# Mutating a nanobody against a MarR family regulator

The target is a MarR family transcriptional regulator from Sphaerisporangium.

Target sequence: MTGPPPLPHAVLRLIEIQVAMLERRYPGWEITRLMTREGVPGGWLARRRTAVTHSQRVAGVLRDLVRDDAVDLVVALEVQGEIERAMGCVPRQAGRGDGP

Starting nanobody, numbered sequentially along the chain: QVQLVESGGGLVQAGGSLRLSCAASGFTLDYYTVHWYRQAPGKEREWVAAIGSFTGDIHYADSVKGRFTISRDNAKNTVYLQMNSLKPEDTAVYYCNVRPSVAYRPGEEYWGQGTQVTVSS

The predicted pose of the binder on its target:
């Protein structure tokens, strides 16, 4: 491990706010901001906090999602939510926006 | 030189409390999300709780919500798990794990060696 990343603290804090906002919306997922070796934004990783069972994997539940930008990641996260709701793996919540 | 060391495990009666610590050395926790995981004999390792780096946002597994409290003390480079209202089902080896919230290498993480928690009925 090395010390702080090369990015300015203000940029790191903005990224942390974005991560926190996504994790508040998708609390079962850990969100990571990916950087290139040069310290340029290189994408987003979402990883489920809990293990994915074999039956879930067969149904299309993924442990990890990687996307180039946050909008594409949100779309992928919403699709994962729909797959889980179709299986009954995640309780459906009244009044929530499920989709688009 | 980089180490995570868990401590505070032990034997406790059901309904009791324990406080686990995860101390980091050789690096600072400031830029890392810290997780607690646990593994009971014959079971898969399961996630328990997480605390974010700068924002300090906290997440819990449903099985521990309301009973466990994760906290961070960056001045001591340590994360804690306060475990209250312990049940026999909480018996496991507890591990701390760190992952950067901003990663230059996908999949970068570090694990401690674990501390045993045993809850007797």
């Amino acid at each position: 491990m090395t010390g702080p990343p090369p990015l300015p603290h203000a940029v790191l804090r903005l990224i942390e706010i974005q991560v926190a906002m996504l994790e508040r919306r998708y609390p079962g997922w850990e969100i990571t901001r990916l950087m290139t070796r040069e310290g340029v934004p290189g994408g987003w990783l979402a990883r489920r906090r809990t293990a994915v069972t074999h039956s879930q994997r067969v149904a299309g539940v993924l442990r990890d999602l990687v996307r180039d930008d946050a909008v594409d990641l949100v779309v992928a996260l919403e699709v994962q939510g729909e797959i889980e709701r179709a299986m009954g793996c995640v309780p459906r919540q009244a009044g929530r926006g499920d989709g688009p | 030189q980089v180490q995570l060391v868990e401590s505070g495990g032990g034997l406790v009666q059901a309904g009791g409390s324990l406080r686990l610590s995860c101390a980091a050395s050789g690096f600072t926790l400031d830029y890392y999300t810290v997780h607690w995981y646990r593994q009971a004999p014959g079971k898969e390792r399961e996630w328990v709780a997480a605390i974010g780096s700068f924002t300090g946002d906290i997440h819990y597994a449903d099985s521990v919500k309301g009973r466990f409290t994760i906290s961070r003390d960056n001045a001591k480079n340590t994360v804690y798990l306060q475990m209250n209202s312990l049940k026999p089902e909480d018996t496991a080896v507890y591990y701390c794990n760190v992952r950067p919230s901003v990663a230059y290498r996908p999949g970068e993480e570090y694990w401690g060696q674990g501390t045993q928690v045993t809850v007797s009925s």

Every structure and outcome here comes from computed predictions of the interface, not from measurement.

## CDR2 and the surrounding loops

For predicted binding, T33V/F54S/D57L is strongly detrimental. In the reference, the binder's CDR2 rests Phe54 on target Arg13 and Glu16 and pairs Asp57 with Arg24, while CDR1's Thr33 grazes target Glu30. The mutant has no reliable pose, perhaps because it gives up both aromatic packing and a salt bridge.

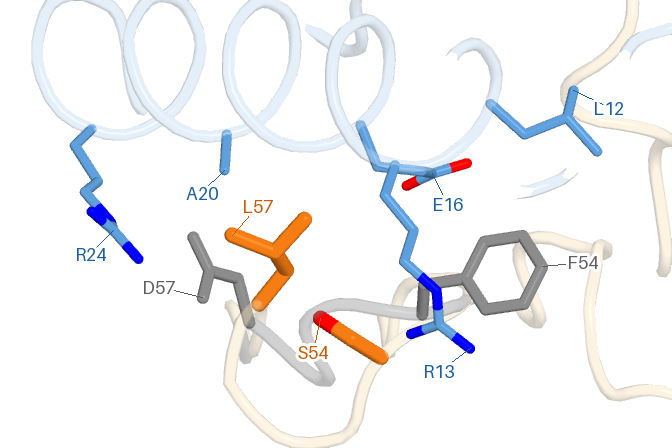
F54S/D57L laid onto the reference pose near target Arg13, Glu16 and Arg24, with old side chains gray, new ones orange and target residues blue. Only one of the repeated predictions is pictured each time, with dashes for its possible hydrogen bonds; the text follows the consensus of the predictions, so the two can differ.

In silico, Y110F should leave affinity about the same. The binder's Tyr110, in CDR3, has no steady contact. Phenylalanine packs on target Met1, apparently to little effect, so tyrosine stays.

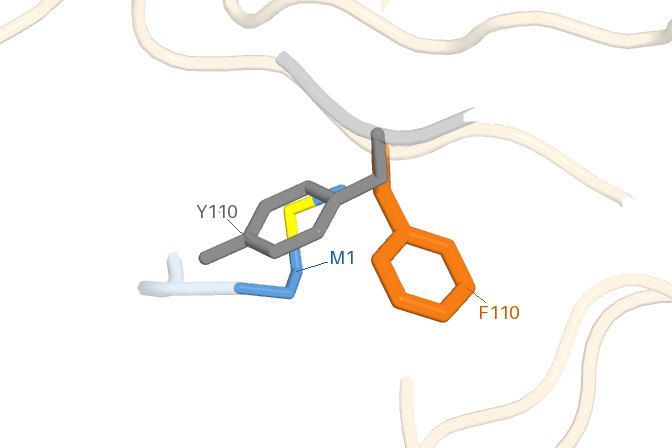
Y110F beside target Met1.

The S53R/Y110V mutant is predicted to bind far more weakly than the reference and cannot be placed with confidence. The binder's Ser53 normally hydrogen-bonds to target Glu16. Arginine might suit that acid in charge yet be too bulky here, though Y110V could also be responsible.

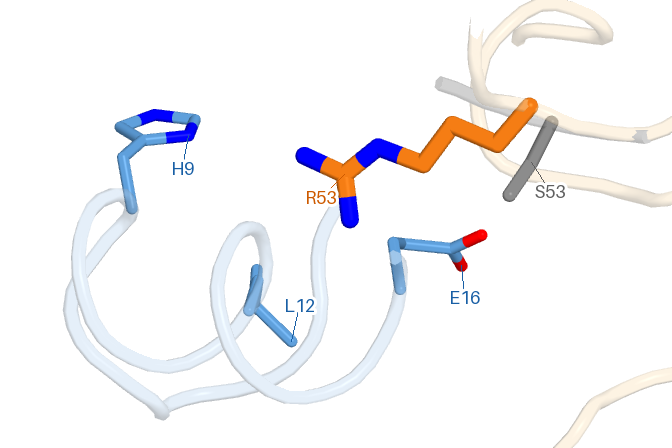
S53R laid onto the reference pose near target His9, Leu12 and Glu16.

## CDR3 and the target's strands

In this binder, I58T/V102A sharply reduces modelled binding, leaving no dependable pose. Ile58 in CDR2 makes no steady contact, but Val102 in CDR3 nestles against target Leu12, Ile15 and Met35. Alanine probably underfills that hydrophobic patch, although neither mutation is tested alone.

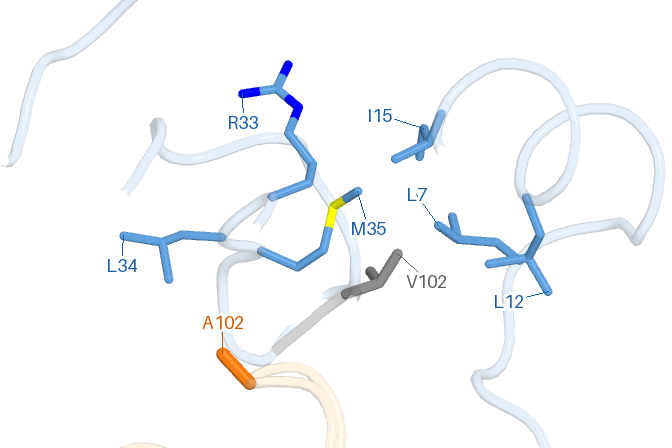
V102A laid onto the reference pose among target Leu12, Ile15 and Met35.

For Y32V/A50W/D57E, predicted affinity falls steeply, and the placement is uncertain. In the reference, binder Tyr32 has no steady partner, Ala50 brushes target Arg49, and Asp57 pairs with target Arg24. Glutamate preserves the charge, so crowding by tryptophan is one plausible cause.

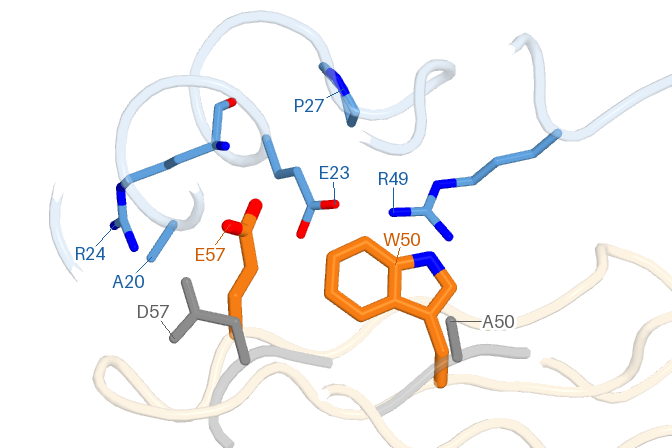
D57E and A50W near target Glu23, Arg24 and Arg49.

R99I is computed to be very harmful to binding, with no convincing pose. The binder's Arg99 packs against the target's strand residue Glu30 and forms a salt bridge with it. Isoleucine has neither the reach nor the charge. The pairing seems to outweigh any repulsion from nearby target Arg47.

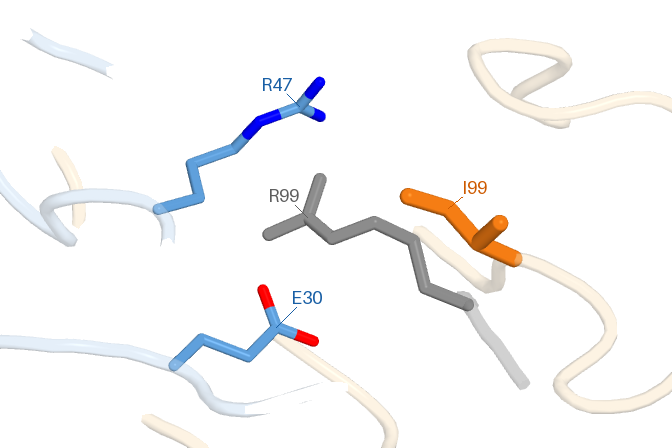
R99I laid onto the reference pose near target Glu30 and Arg47.

## Around Glu16 and Arg24

S53V should raise affinity in silico, and it becomes the reference. The binder's Ser53 loses its hydrogen bond to target Glu16, and valine has no steady contact. Binder Tyr31 now packs on Glu16, while Tyr104 leaves target Pro6. These small changes do not clearly explain the gain.

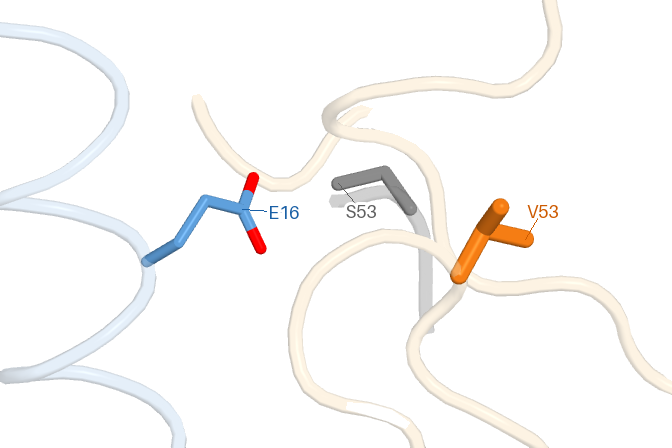
S53V beside target Glu16.

D57L/R105D/G107D is expected to bind more weakly than the reference. Binder residue 57 trades its salt bridge with target Arg24 for packing on Ala20. In CDR3, residue 105 still has no steady partner, and Asp107 pairs with target Arg47. The pose shifts, costing binder Tyr31 its contacts with target His9, Leu12 and Glu16, which may outweigh the new pair.

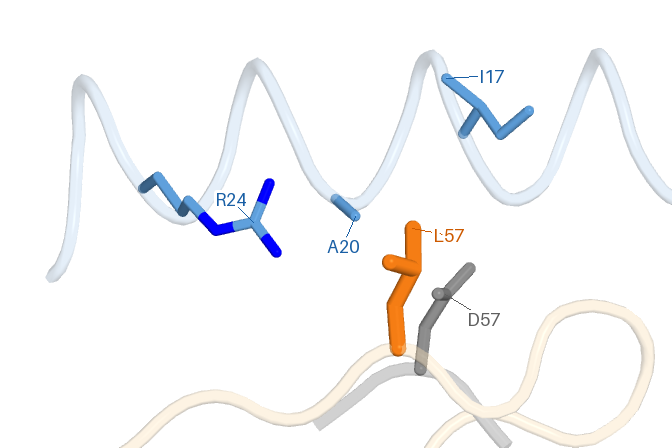
D57L near target Ile17, Ala20 and Arg24, with the old binder laid onto the new pose.

T55V/R99K greatly reduces predicted binding and yields no trustworthy pose. In the reference, binder Thr55 packs on target Glu16 and Ala20, and Arg99 pairs with Glu30. Both swaps look mild, but valine lacks a hydroxyl and lysine lacks arginine's broad, flat head. Either could matter.

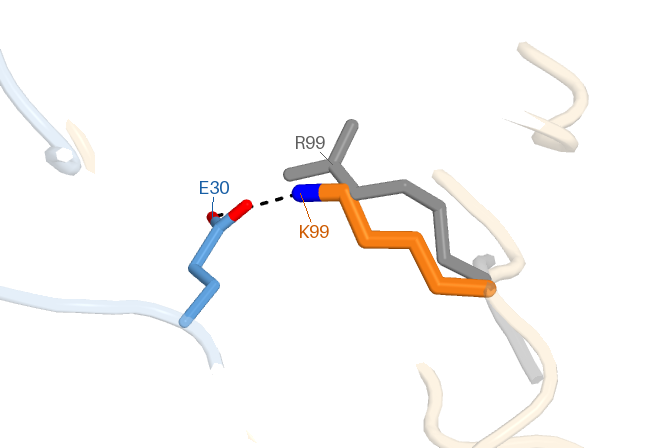
R99K beside target Glu30.

With D57A/S101K, computed affinity drops a long way. The binder's Ala57 loses hold of target Arg24. Lys101 keeps serine's backbone hydrogen bond to target Arg33, but exchanges the hydrogen bond to Glu16 for packing on Val19 and a salt bridge with Glu23. The new contacts apparently cannot cover the losses.

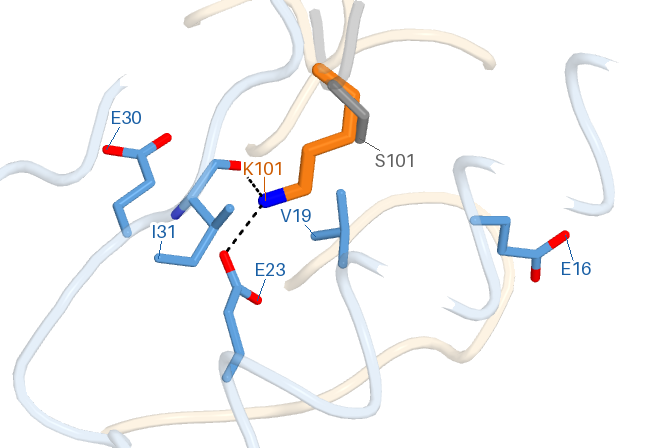
S101K near target Glu16, Val19 and Glu23.

For modelled binding, F54I/T55E/D57L is severely detrimental, and no pose is credible. All three binder positions face the target helix in the reference. The mutant removes the ring on Arg13 and the bridge to Arg24, and could force an acid against Glu16.

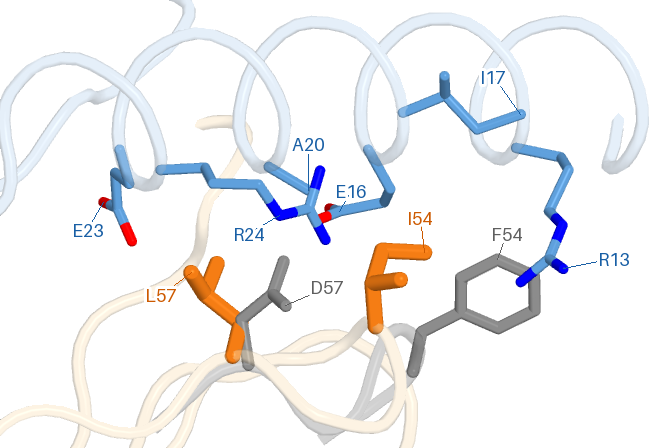
F54I and D57L near target Arg13, Glu16, Ala20 and Arg24.

In silico, A50G/S101A/Y110R should lower affinity greatly, and its pose is unresolved. Binder Ala50 and Tyr110 have little or no contact in the reference. Alanine at 101 could keep the backbone bond to target Arg33 but not a side-chain bond to Glu16, one possible cause.

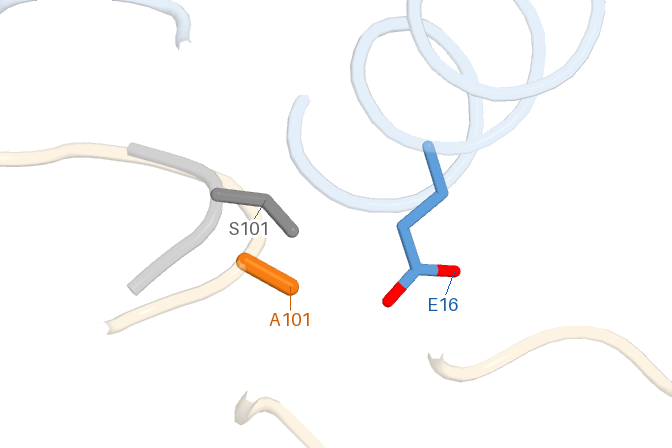
S101A beside target Glu16.

## The helix face from Glu16 to Glu23

G52R/V53P/E109Q is predicted to bind more strongly and takes over as the reference. Where the binder's Gly52 made no steady contact, arginine lies along target Val19 and Ala20 and forms salt bridges with Glu16 and Glu23. Binder Pro53 packs on Glu16 as Tyr31 lets go of it, and residue 109 remains unengaged. Arginine's fit between the acids is the likeliest explanation, though it is not isolated.

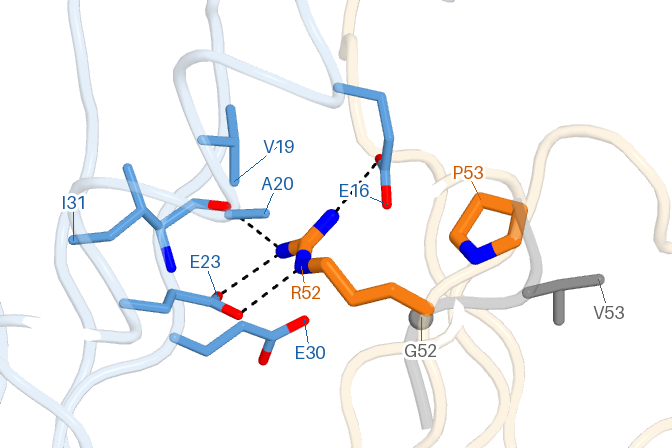
G52R and V53P near target Glu16, Val19, Ala20 and Glu23.

In this binder, D57L/R105D boosts predicted binding and is carried forward. Leu57 replaces the salt bridge to target Arg24 with packing across Ala20, Glu23 and Arg24, and binder His59 gains hydrogen bonds to Glu23 and Arg49. Residue 105 has no steady contact before or after. The same mutations fared worse alongside G107D in the previous reference, so their value seems to depend on context.

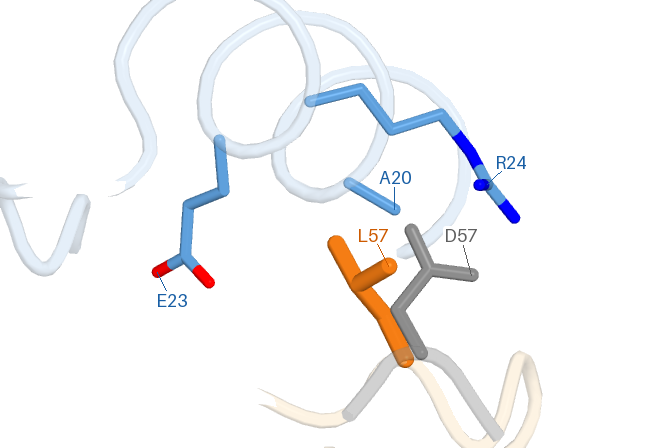
D57L against target Ala20, Glu23 and Arg24.

For R52G/P53V/D105R, expected affinity falls far below the reference. Binder Gly52 loses arginine's packing and salt bridges, and Thr55 releases target Glu16, although Val53 still packs there as proline did. Arg105 sits near target Arg37, a clash of like charges. This supports roles for both Arg52 and the charge at 105 without separating them.

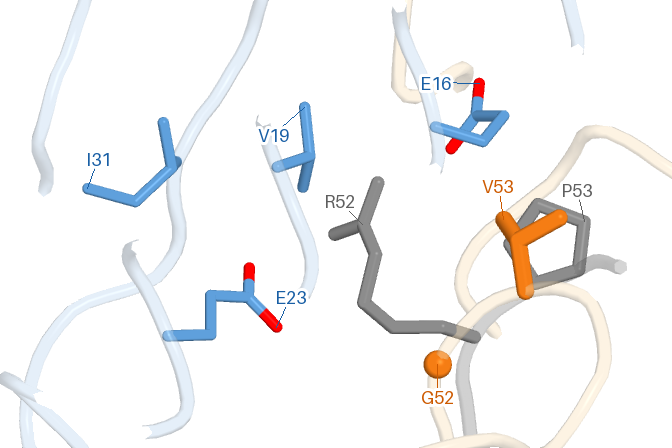
R52G and P53V near target Glu16, Val19 and Glu23.

Y32K/R52P/P100G is highly detrimental to computed binding, with no settled pose. In the reference, binder Tyr32 and Pro100 only skim target Met1 and Thr32, respectively. Losing Arg52's bridges to Glu16 and Glu23 is the obvious suspect, but moving prolines may also reshape the loops.

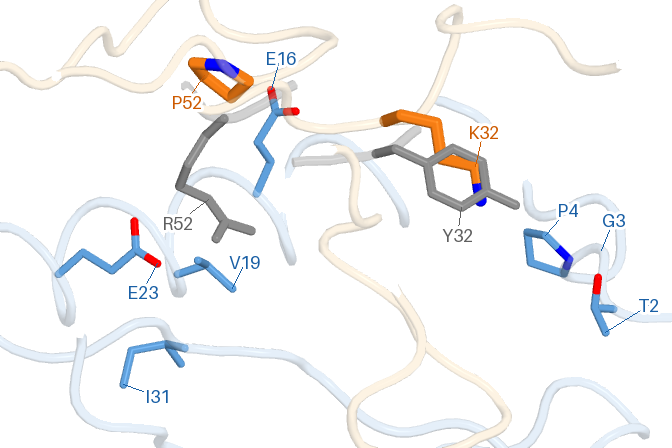
R52P and Y32K near target Pro4, Glu16, Val19 and Glu23.

## The edge near Glu30 and Arg47

In silico, T33G/G107D should barely alter affinity, so the reference stands. Binder residue 33 loses its faint touch on target Glu30, and Asp107 pairs with Arg47. Contacts appear along the target's N-terminus, but binder Arg52 loses packing on Glu16 and Glu23, and Phe54 leaves His9. Gains and losses may cancel.

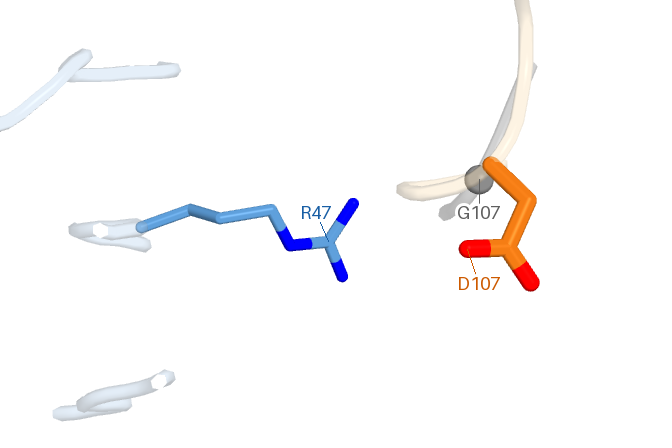
G107D beside target Arg47.

## The whole interface

The best design carries G52R/S53P/D57L/R105D/E109Q. It has a confidently modelled interface and is predicted to bind far better than the start.

Final sequence: QVQLVESGGGLVQAGGSLRLSCAASGFTLDYYTVHWYRQAPGKEREWVAAIRPFTGLIHYADSVKGRFTISRDNAKNTVYLQMNSLKPEDTAVYYCNVRPSVAYDPGEQYWGQGTQVTVSS

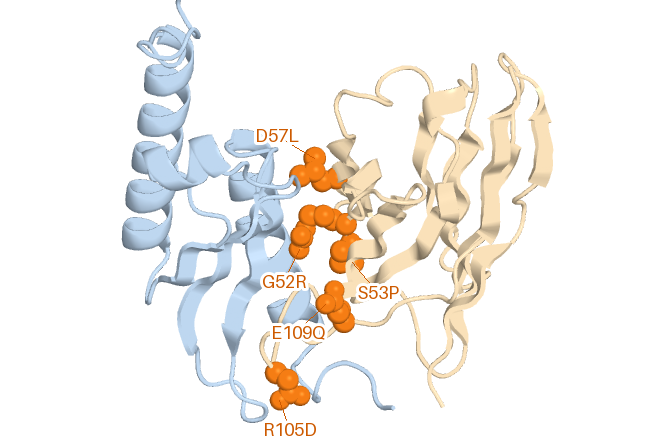
The final complex, with the target pale blue, the binder pale orange and side chains that differ from the start as orange spheres.

Along the target helix, the predictions favor a long, positive side chain at binder position 52, reaching Glu16 and Glu23. Around it, they favor compact Pro53, aromatic Phe54 against His9 and Arg13, and Thr55 hydrogen-bonding to Glu16. Leucine suits position 57 in this setting, with His59 bonding to Glu23 and Arg49. Most of these preferences are inferred from combined mutations.

At the target's strands, the models favor binder Arg99 and His35 facing Glu30, and the backbone of Ser101 and Ala103 bonding to Arg33 and Met35. Hydrophobic Val102 fits against target Leu12, Ile15 and Met35, with binder Tyr31 and Tyr104 packing nearby.

The predictions argue against replacing Arg52 or Arg99, shrinking Phe54 or Val102, changing Ser101, or placing a positive residue at 105 near target Arg37. They give little reason to chase extra contacts with target Met1 or Arg47: no mutant that adds one by direct substitution improves on its reference.